# Mutations in an antibody Fv modelled against an Owenweeksia hongkongensis STAS/SEC14 domain-containing protein

Target sequence: MKHVFRILPEHKLIIELCGSSFGLDDYIEFKKREITHPDFNPEYDILSDLRCSNFTVPAKDVHKMVTFFKESIRLDIDRKGCLLTLEPLQTAYSMLFEKHMTDSIVTWKVCTTEVEALSWLHYPLSLTKLEEILEELKSESLM

Starting Fv: VH: EVQLQQSGAELVRPGALVKLSCKASGFSLKRRYMHWVKQRPEQGLELIGWINTKNGEIIYDPKFQDKASITADTSSNTAYLQLSSLTSEDTAVYYCARLVSSRISYWGQGTTLTVSS VL: DIKMTQSPSSMSASLGESVTITCKASRDLLRSLSWYQQKPWKSPKTLIYYAIHLADGVPSRFSGSGSGQDYSLTISSLESDDTATYYCLQLFSETHTFGSGTKLELK

Predicted starting complex, target first:
Amino acid sequence: MKHVFRILPEHKLIIELCGSSFGLDDYIEFKKREITHPDFNPEYDILSDLRCSNFTVPAKDVHKMVTFFKESIRLDIDRKGCLLTLEPLQTAYSMLFEKHMTDSIVTWKVCTTEVEALSWLHYPLSLTKLEEILEELKSESLM
Amino acid sequence: EVQLQQSGAELVRPGALVKLSCKASGFSLKRRYMHWVKQRPEQGLELIGWINTKNGEIIYDPKFQDKASITADTSSNTAYLQLSSLTSEDTAVYYCARLVSSRISYWGQGTTLTVSS
Amino acid sequence: DIKMTQSPSSMSASLGESVTITCKASRDLLRSLSWYQQKPWKSPKTLIYYAIHLADGVPSRFSGSGSGQDYSLTISSLESDDTATYYCLQLFSETHTFGSGTKLELK
Repeated sequence: MKHVFRILPEHKLIIELCGSSFGLDDYIEFKKREITHPDFNPEYDILSDLRCSNFTVPAKDVHKMVTFFKESIRLDIDRKGCLLTLEPLQTAYSMLFEKHMTDSIVTWKVCTTEVEALSWLHYPLSLTKLEEILEELKSESLM
Repeated sequence: EVQLQQSGAELVRPGALVKLSCKASGFSLKRRYMHWVKQRPEQGLELIGWINTKNGEIIYDPKFQDKASITADTSSNTAYLQLSSLTSEDTAVYYCARLVSSRISYWGQGTTLTVSS
Repeated sequence: DIKMTQSPSSMSASLGESVTITCKASRDLLRSLSWYQQKPWKSPKTLIYYAIHLADGVPSRFSGSGSGQDYSLTISSLESDDTATYYCLQLFSETHTFGSGTKLELK
């Protein structure tokens, strides 16, 4: 599975489906594609689905992901991010990322269910719509 | 309404020190980026530096590292620019500016500083 | 330090013409570039952010384009109110850098 995303201007939301191998270089290339997309807007909230990801980034290198994010997007408006996890290692890496982001204006939350993620983001769209988009992204990630 | 109100014009002698202020209204200065920009007469815009008030990080352009001191007082909702060892090259209009979503969205009216011997 | 090369330094154009101003960066900005308009004795005004997004209240005859190291501001159907100096600003690196400016005058 490759990293894929959908930008939803009507919902002011970016949905990311992270690929099966989560390395530092893959993350950076993915974010570059997203940030340079014509529909990208730095003010949109982010839902990052990590439930299919096997992290290959050493824990000591998580700060490099954080640094790239902060250099690429500078915000002083409240914005929410959600890291959707299933497995303990995904949750651990997500909490480490969140810890490095505590001095950021973006407020991140690690969520373990889609309902929790939607609740955190104030239901920008329905659960049914979210699941439809994630299924479409999963098909795209395998092409 | 978001506004950045800067302190009044200053006329100072070479070698002096001056502290310029920028009071924010319509938003809290907490957890914000604030920029300071210099413009000499009939010349372009130059970044002096910026402050991130959430973590206290301050970044100066190397050209201004020994010239400028940027601070903020979130309790008074005011940012400050201190300039030291003034010379005629410091004669300029100084702007404070708020960065929002990777752009400068709000500018102060500018403070004219004149350094005259 | 990211070097910004803005061109031209000045230009003259007629009402109703289209003009293009360019900025070249010394490295990839990932579209972290904005465009500003400054009229004499006034504070700058934001026109374009993230290379292509129009700021609130800016007329649609202003447009931005570019990626990587090369960026452009296009003003279509020039009006008398467009007489100003235009600046690009990169916000990618910690030491944010303005372009040198482009003075636009109407004939």

The site on the STAS/SEC14 domain-containing protein combined helical residues (K32, I35, T36, F68, E71, S72, T102) with loop residues (P38, F40 to E43, I73 to D78, D103 to I105). Antibody residues are marked HC (heavy chain) or LC (light chain) and numbered sequentially along each chain; unmarked residues belong to the target.

All structures and binding effects were computed with a model rather than measured. Each variant was compared with the reference, the best design up to that point.

## HC R to A at position 32 and N to I at position 55

HC R32 in CDR-H1 lay against target D76, and HC N55 in CDR-H2 hydrogen-bonded to D103. In short, the pair was predicted to worsen binding, and the starting design remained the reference. The variant could not be placed reliably. Both mutations removed polar groups beside aspartates, a plausible cost, but their effects were not separated.

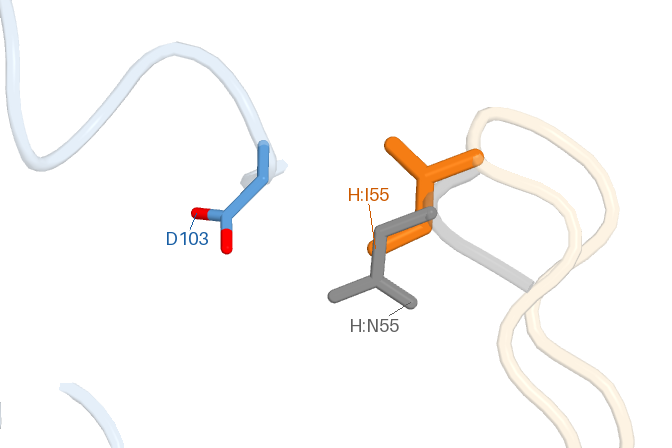
HC N to I at position 55 beside target D103, with the old side chain gray, the new one orange and target residues blue. Each close-up shows one of several predicted models, with close polar atoms joined by dashes; the discussion ignores those that don't recur across predictions.

## HC S to I at position 102

HC S102 in CDR-H3 hydrogen-bonded to the backbone of target R74. Built from the starting design, the variant was the stronger predicted binder and became the reference.

Isoleucine gave up those bonds and rested against D76. HC R32 gained a salt bridge with D78, and HC W50 and HC V100 met R74, while HC S101 lost E43. The benefit may have come from this rearrangement more than from isoleucine itself.

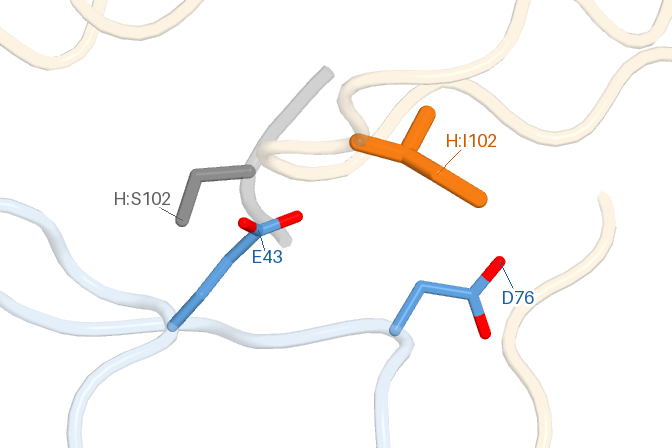
HC S to I at position 102 with target E43 and D76, the old binder laid onto the new pose.

## HC V to N at position 100 and LC Y to W at position 50

HC V100 touched target R74, L75 and D76, while LC Y50 in CDR-L2 touched I35, F40 and P42. Predicted affinity went up, and both mutations were carried forward.

HC N100 kept valine's contacts and added hydrogen bonds to the backbone of R74 and D76. LC W50 stayed against F40 and P42 and bonded to the I35 backbone. An amide suits exposed backbone, and an indole offers a hydrophobic patch both a broad face and a donor, so either could have helped.

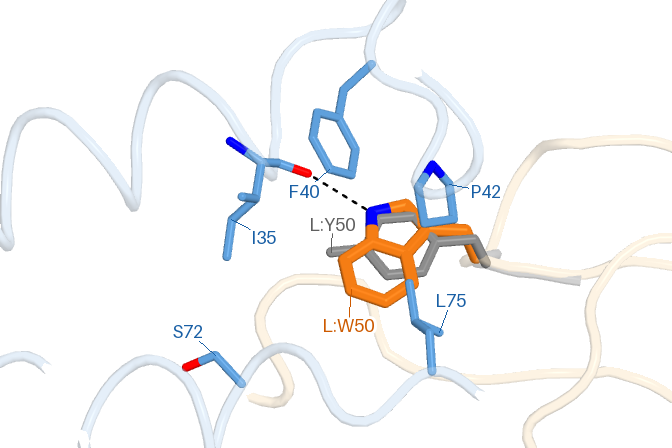
LC Y to W at position 50 with target I35, F40, P42, S72 and L75.

## HC R to N at position 103, LC Y to T at position 49 and LC E to D at position 94

HC R103 formed a salt bridge with target E43, framework residue LC Y49 hydrogen-bonded to N41, and LC E94 paired with R74. The predicted effect of the mutations was much weaker binding, and none was kept.

No dependable pose emerged. Each replacement was shorter and may have fallen short of its partner, and HC N103 also lacked the charge that complemented E43.

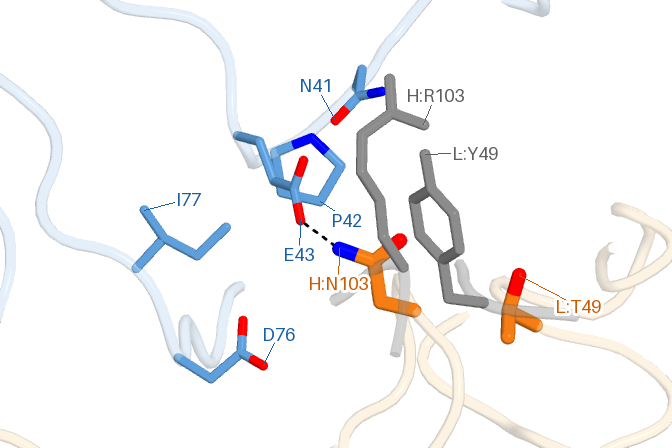
HC R to N at position 103 and LC Y to T at position 49 with target N41, P42, E43, D76 and I77.

## HC R to Q at position 98

HC R98, at the base of CDR-H3, held target D76 through a salt bridge and a hydrogen bond to its backbone. With glutamine there, engagement was predicted to be severely impaired, so the reference stood.

The model settled on no clear arrangement. Glutamine can donate hydrogen bonds but is neutral and shorter, suggesting that D76 needed arginine's charge or reach.

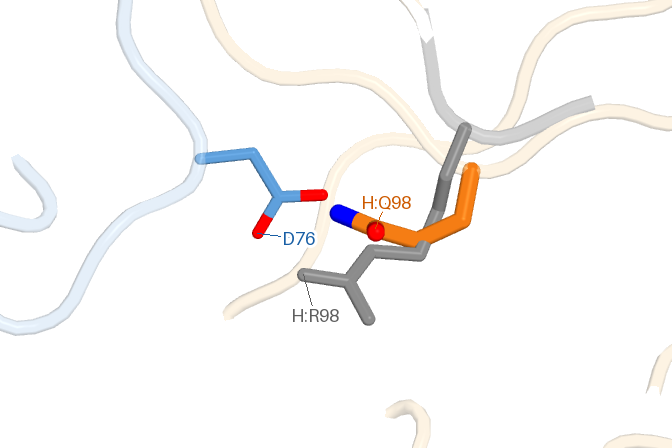
HC R to Q at position 98 with target D76, the variant laid onto the earlier design's pose.

## LC R to N at position 31

LC R31 in CDR-L1 hydrogen-bonded to the backbone of target T36. On mutation to asparagine, predicted affinity fell sharply, and the reference was unchanged.

The variant's position on the target was uncertain. The shorter side chain may have missed T36 in this background, although that bond alone hardly explained so large a drop.

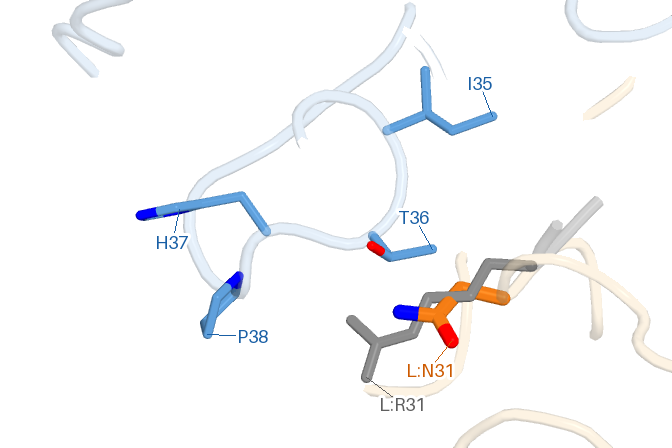
LC R to N at position 31 with target I35, T36, H37 and P38.

## HC Y to F at position 33 and LC S to G at position 93

HC Y33 sat against target R74, L75, D76 and I105, whereas LC S93 in CDR-L3 had no persistent contact. In brief, binding was predicted to be better, and this variant became the reference.

HC F33 retained those neighbours and bonded to D76 through its own backbone, so the hydroxyl appeared dispensable. The LC G93 backbone bonded to E71 and R74, and LC W50 reached I73. Glycine's flexibility may have brought its loop closer, though neither mutation was tested alone.

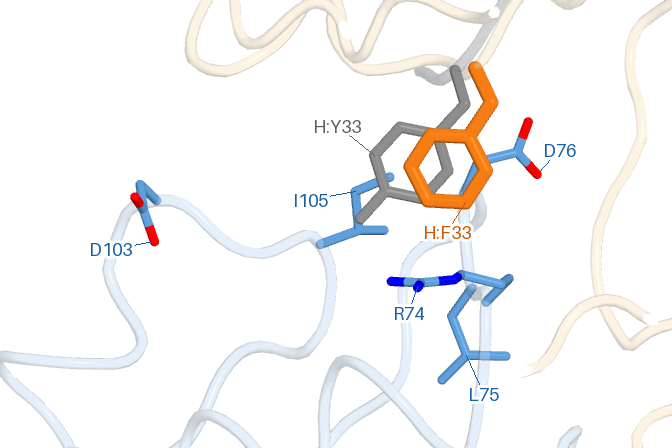
HC Y to F at position 33 with target R74, L75, D76, D103 and I105.

## HC R to E at position 31, LC L to V at position 30 and LC G to R at position 93

HC R31 only grazed target D76 and I105. LC L30 nestled among K32, I35, T36 and F68, and the LC G93 backbone bonded to E71 and R74. The variant was by far the weaker predicted binder and was dropped.

It yielded no trustworthy complex. Glutamate could have been repelled by D76, valine could have underfilled leucine's niche, and arginine could have crowded R74; their shares were unresolved.

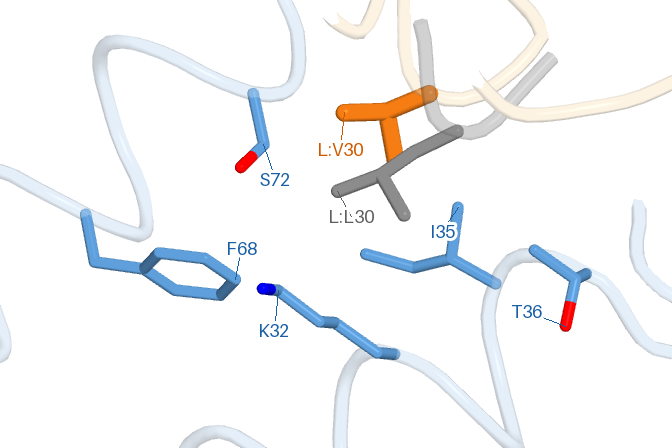
LC L to V at position 30 with target K32, I35, T36, F68 and S72.

## HC R to N at position 98 and LC L to D at position 91

HC R98 gripped target D76 by charge, packing and hydrogen bonding, while LC L91 brushed E71 and R74. Computed affinity went steeply down, and the reference was retained.

HC N98 kept only a hydrogen bond to D76, and LC D91 formed no salt bridge with R74. As with glutamine at HC position 98, losing arginine's grip was the probable cause, although the aspartate may have contributed.

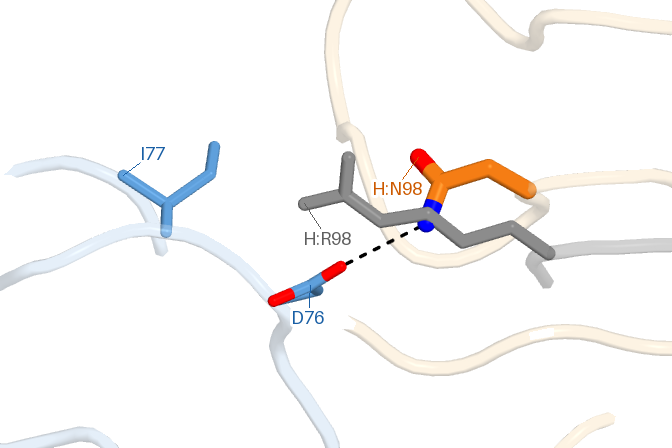
HC R to N at position 98 with target D76 and I77.

## HC R to S at position 31, LC R to N at position 31 and LC F to L at position 92

HC R31 was marginal to target D76 and I105, LC R31 leaned on T36, and LC F92 lay against S72. The expected effect was stronger binding, and all three mutations entered the reference.

HC S31 stayed peripheral, LC N31 still touched T36, and LC L92 only skimmed E71 and S72. LC W50 gained packing against I35, but the contacts did not clearly explain the improvement. The same LC asparagine had fared badly alone. By now the arginine it replaced had lost its bond to T36, perhaps making the exchange cheaper.

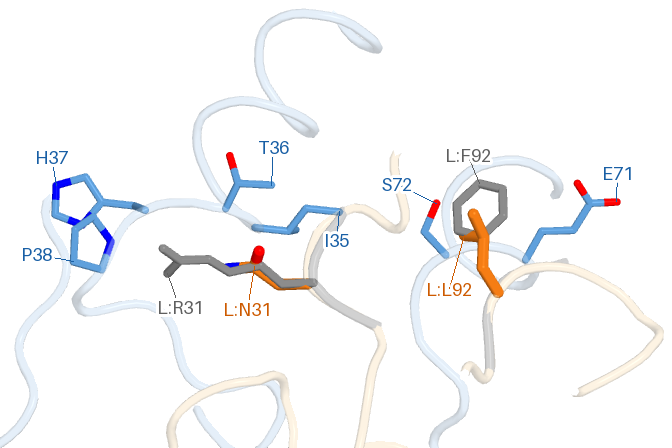
LC F to L at position 92 and R to N at position 31 with target I35, T36, H37, P38, E71 and S72.

## HC K to R at position 54 and LC W to Y at position 50

HC K54 lay along target D103, S104 and I105. LC W50 covered I35, F40, P42 and I73 and bonded to the I35 backbone. With both replaced, engagement was expected to be impaired, and the variant was set aside.

HC R54 added a salt bridge with D78 and a bond to the S104 backbone. LC Y50 kept the hydrogen bond but no longer packed against I35 or I73. The lost hydrophobic cover may have outweighed the polar gains.

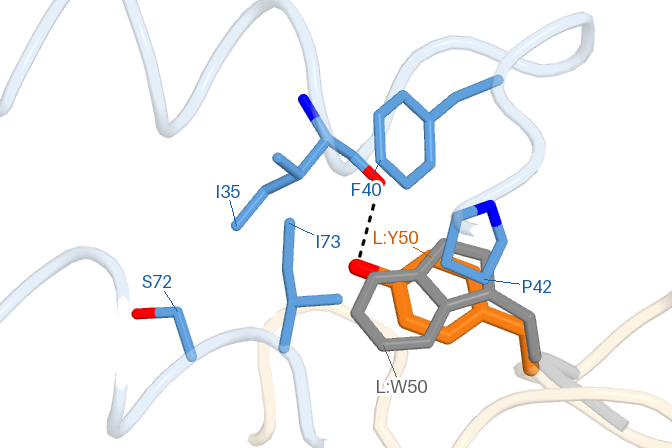
LC W to Y at position 50 with target I35, F40, P42, S72 and I73.

## LC G to A at position 93

LC G93 bonded to target R74 through its backbone. With alanine, predicted affinity dropped far below that of the reference, which was kept.

No binding mode was assigned with confidence. Although earlier designs had accommodated serine, the loop may by now have required a conformation or close approach that even a methyl group obstructed.

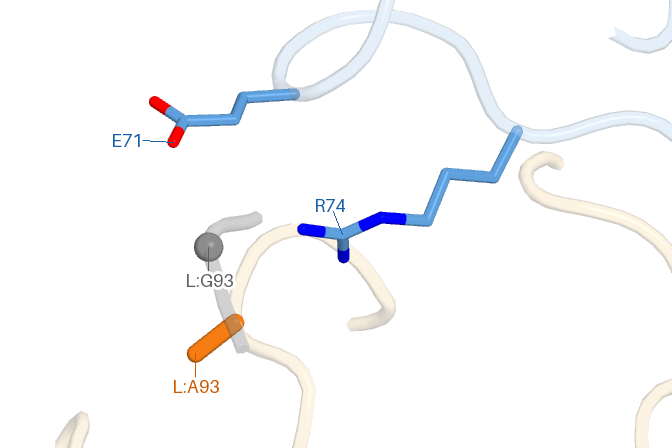
LC G to A at position 93 with target E71 and R74.

## HC I to S at position 102

HC I102 now contacted target P42, E43 and I77. Put briefly, restoring serine was predicted to improve binding, and the variant became the reference.

HC S102 touched only E43, while HC R32 regained packing against D76 and its salt bridge with D78. Opposite mutations here had each been favored, and each had brought that bridge. The preference therefore seemed to depend on the surrounding residues.

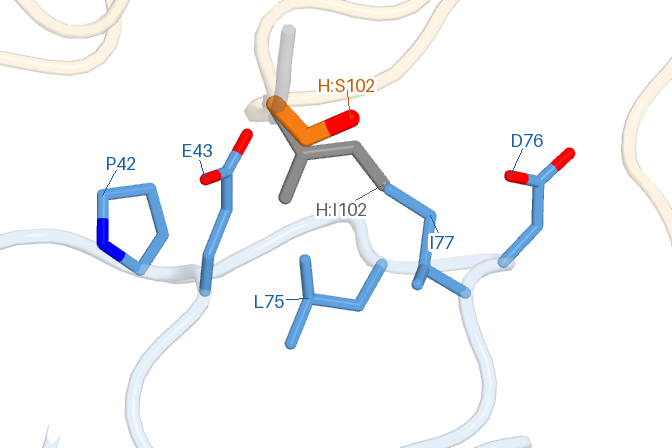
HC I to S at position 102 with target P42, E43, L75, D76 and I77.

## HC R to D at position 103

HC R103 engaged target E43 through a salt bridge, packing and a backbone hydrogen bond. The aspartate variant was a much weaker predicted binder and was not pursued.

HC D103 placed a negative charge beside E43, and LC L91 lost its backbone bond to R74. Attraction had presumably become repulsion, consistent with the earlier decline when asparagine occupied this position.

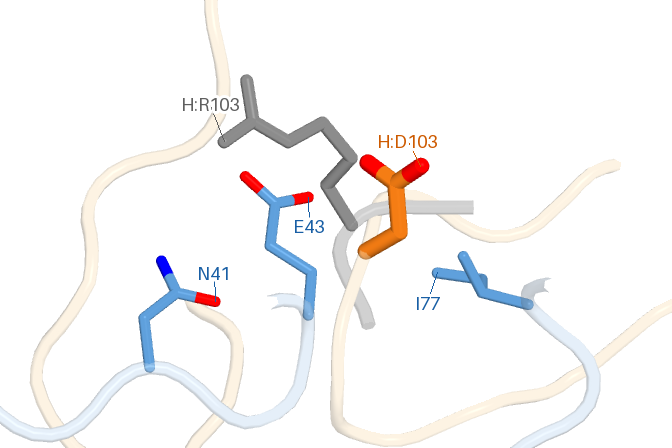
HC R to D at position 103 with target N41, E43 and I77.

## HC F to Y at position 33 and LC W to Y at position 50

HC F33 rested on target R74, L75 and D76, with a backbone bond to D76, and LC W50 spanned I35, F40, P42 and I73. Modelled affinity went down markedly, and neither reversion was kept.

HC Y33 touched only R74 and I105, LC Y50 again missed I73, and HC R98 lost part of its hold on D76. The decline exceeded that of the previous LC W to Y variant, hinting that the HC hydroxyl disturbed the fit, though the backgrounds differed.

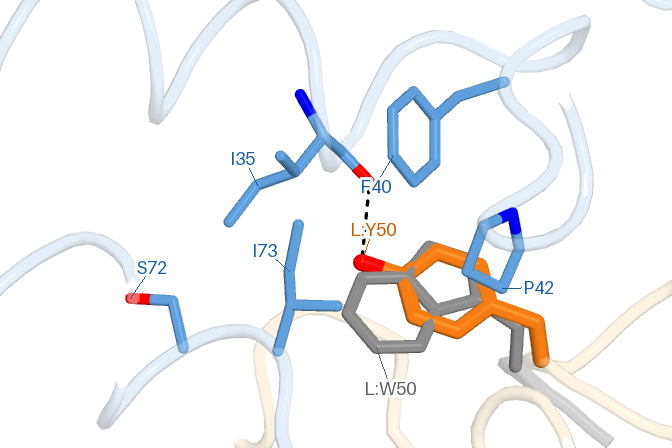
LC W to Y at position 50 with target I35, F40, P42, S72 and I73.

## HC S to P at position 101 and LC G to P at position 93

HC S101 touched target P42 and R74 and bonded to the R74 backbone, while the LC G93 backbone also bonded to R74. The predicted effect of the prolines was far weaker binding, leaving the reference in place.

The pose shifted. HC P101 made only glancing contact, LC P93 lay along K70 to R74, and HC F33 lost L75 and its bond to D76. Proline is rigid and has no backbone NH, which probably undermined the bonding around R74 despite the added packing.

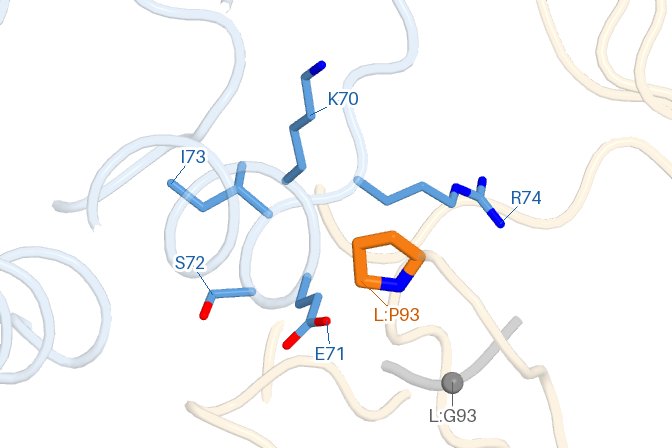
LC G to P at position 93 with target K70, E71, S72, I73 and R74, the old binder laid onto the new pose.

## Final design

The best design was the variant that restored HC S102. It had a confidently modelled interface and was predicted to bind far better than the start. It carried HC S31, F33 and N100 with LC N31, W50, L92 and G93.

Final Fv: VH: EVQLQQSGAELVRPGALVKLSCKASGFSLKSRFMHWVKQRPEQGLELIGWINTKNGEIIYDPKFQDKASITADTSSNTAYLQLSSLTSEDTAVYYCARLNSSRISYWGQGTTLTVSS VL: DIKMTQSPSSMSASLGESVTITCKASRDLLNSLSWYQQKPWKSPKTLIYWAIHLADGVPSRFSGSGSGQDYSLTISSLESDDTATYYCLQLLGETHTFGSGTKLELK

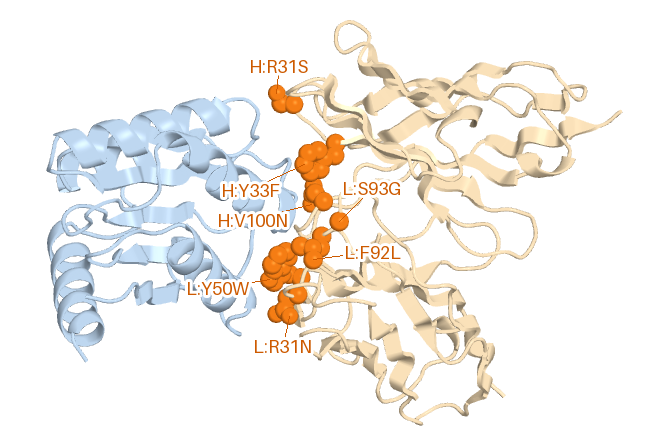
The final complex, with the target pale blue, the binder pale orange and side chains that differ from the start as orange spheres.

## What the predictions favored

The predictions favored arginines facing the target's acidic loop residues: HC R98 at D76, HC R103 at E43 and, less certainly, HC R32 at D78. The R74 to D76 stretch was served by phenylalanine at HC position 33, small polar residues at HC positions 100 and 101, and glycine at LC position 93. The patch formed by I35, F40, P42 and I73 suited tryptophan at LC position 50. LC L30 near F68, LC Y49 at N41 and HC N55 at D103 also appeared worth keeping, although each was changed only in combination.

Changes to avoid were neutral or acidic replacements at HC positions 98 and 103, prolines where the backbone bonded to R74, and a side chain at LC position 93 once the interface had formed around glycine. HC position 102 and LC position 31 had no fixed preference and needed judging in each new background.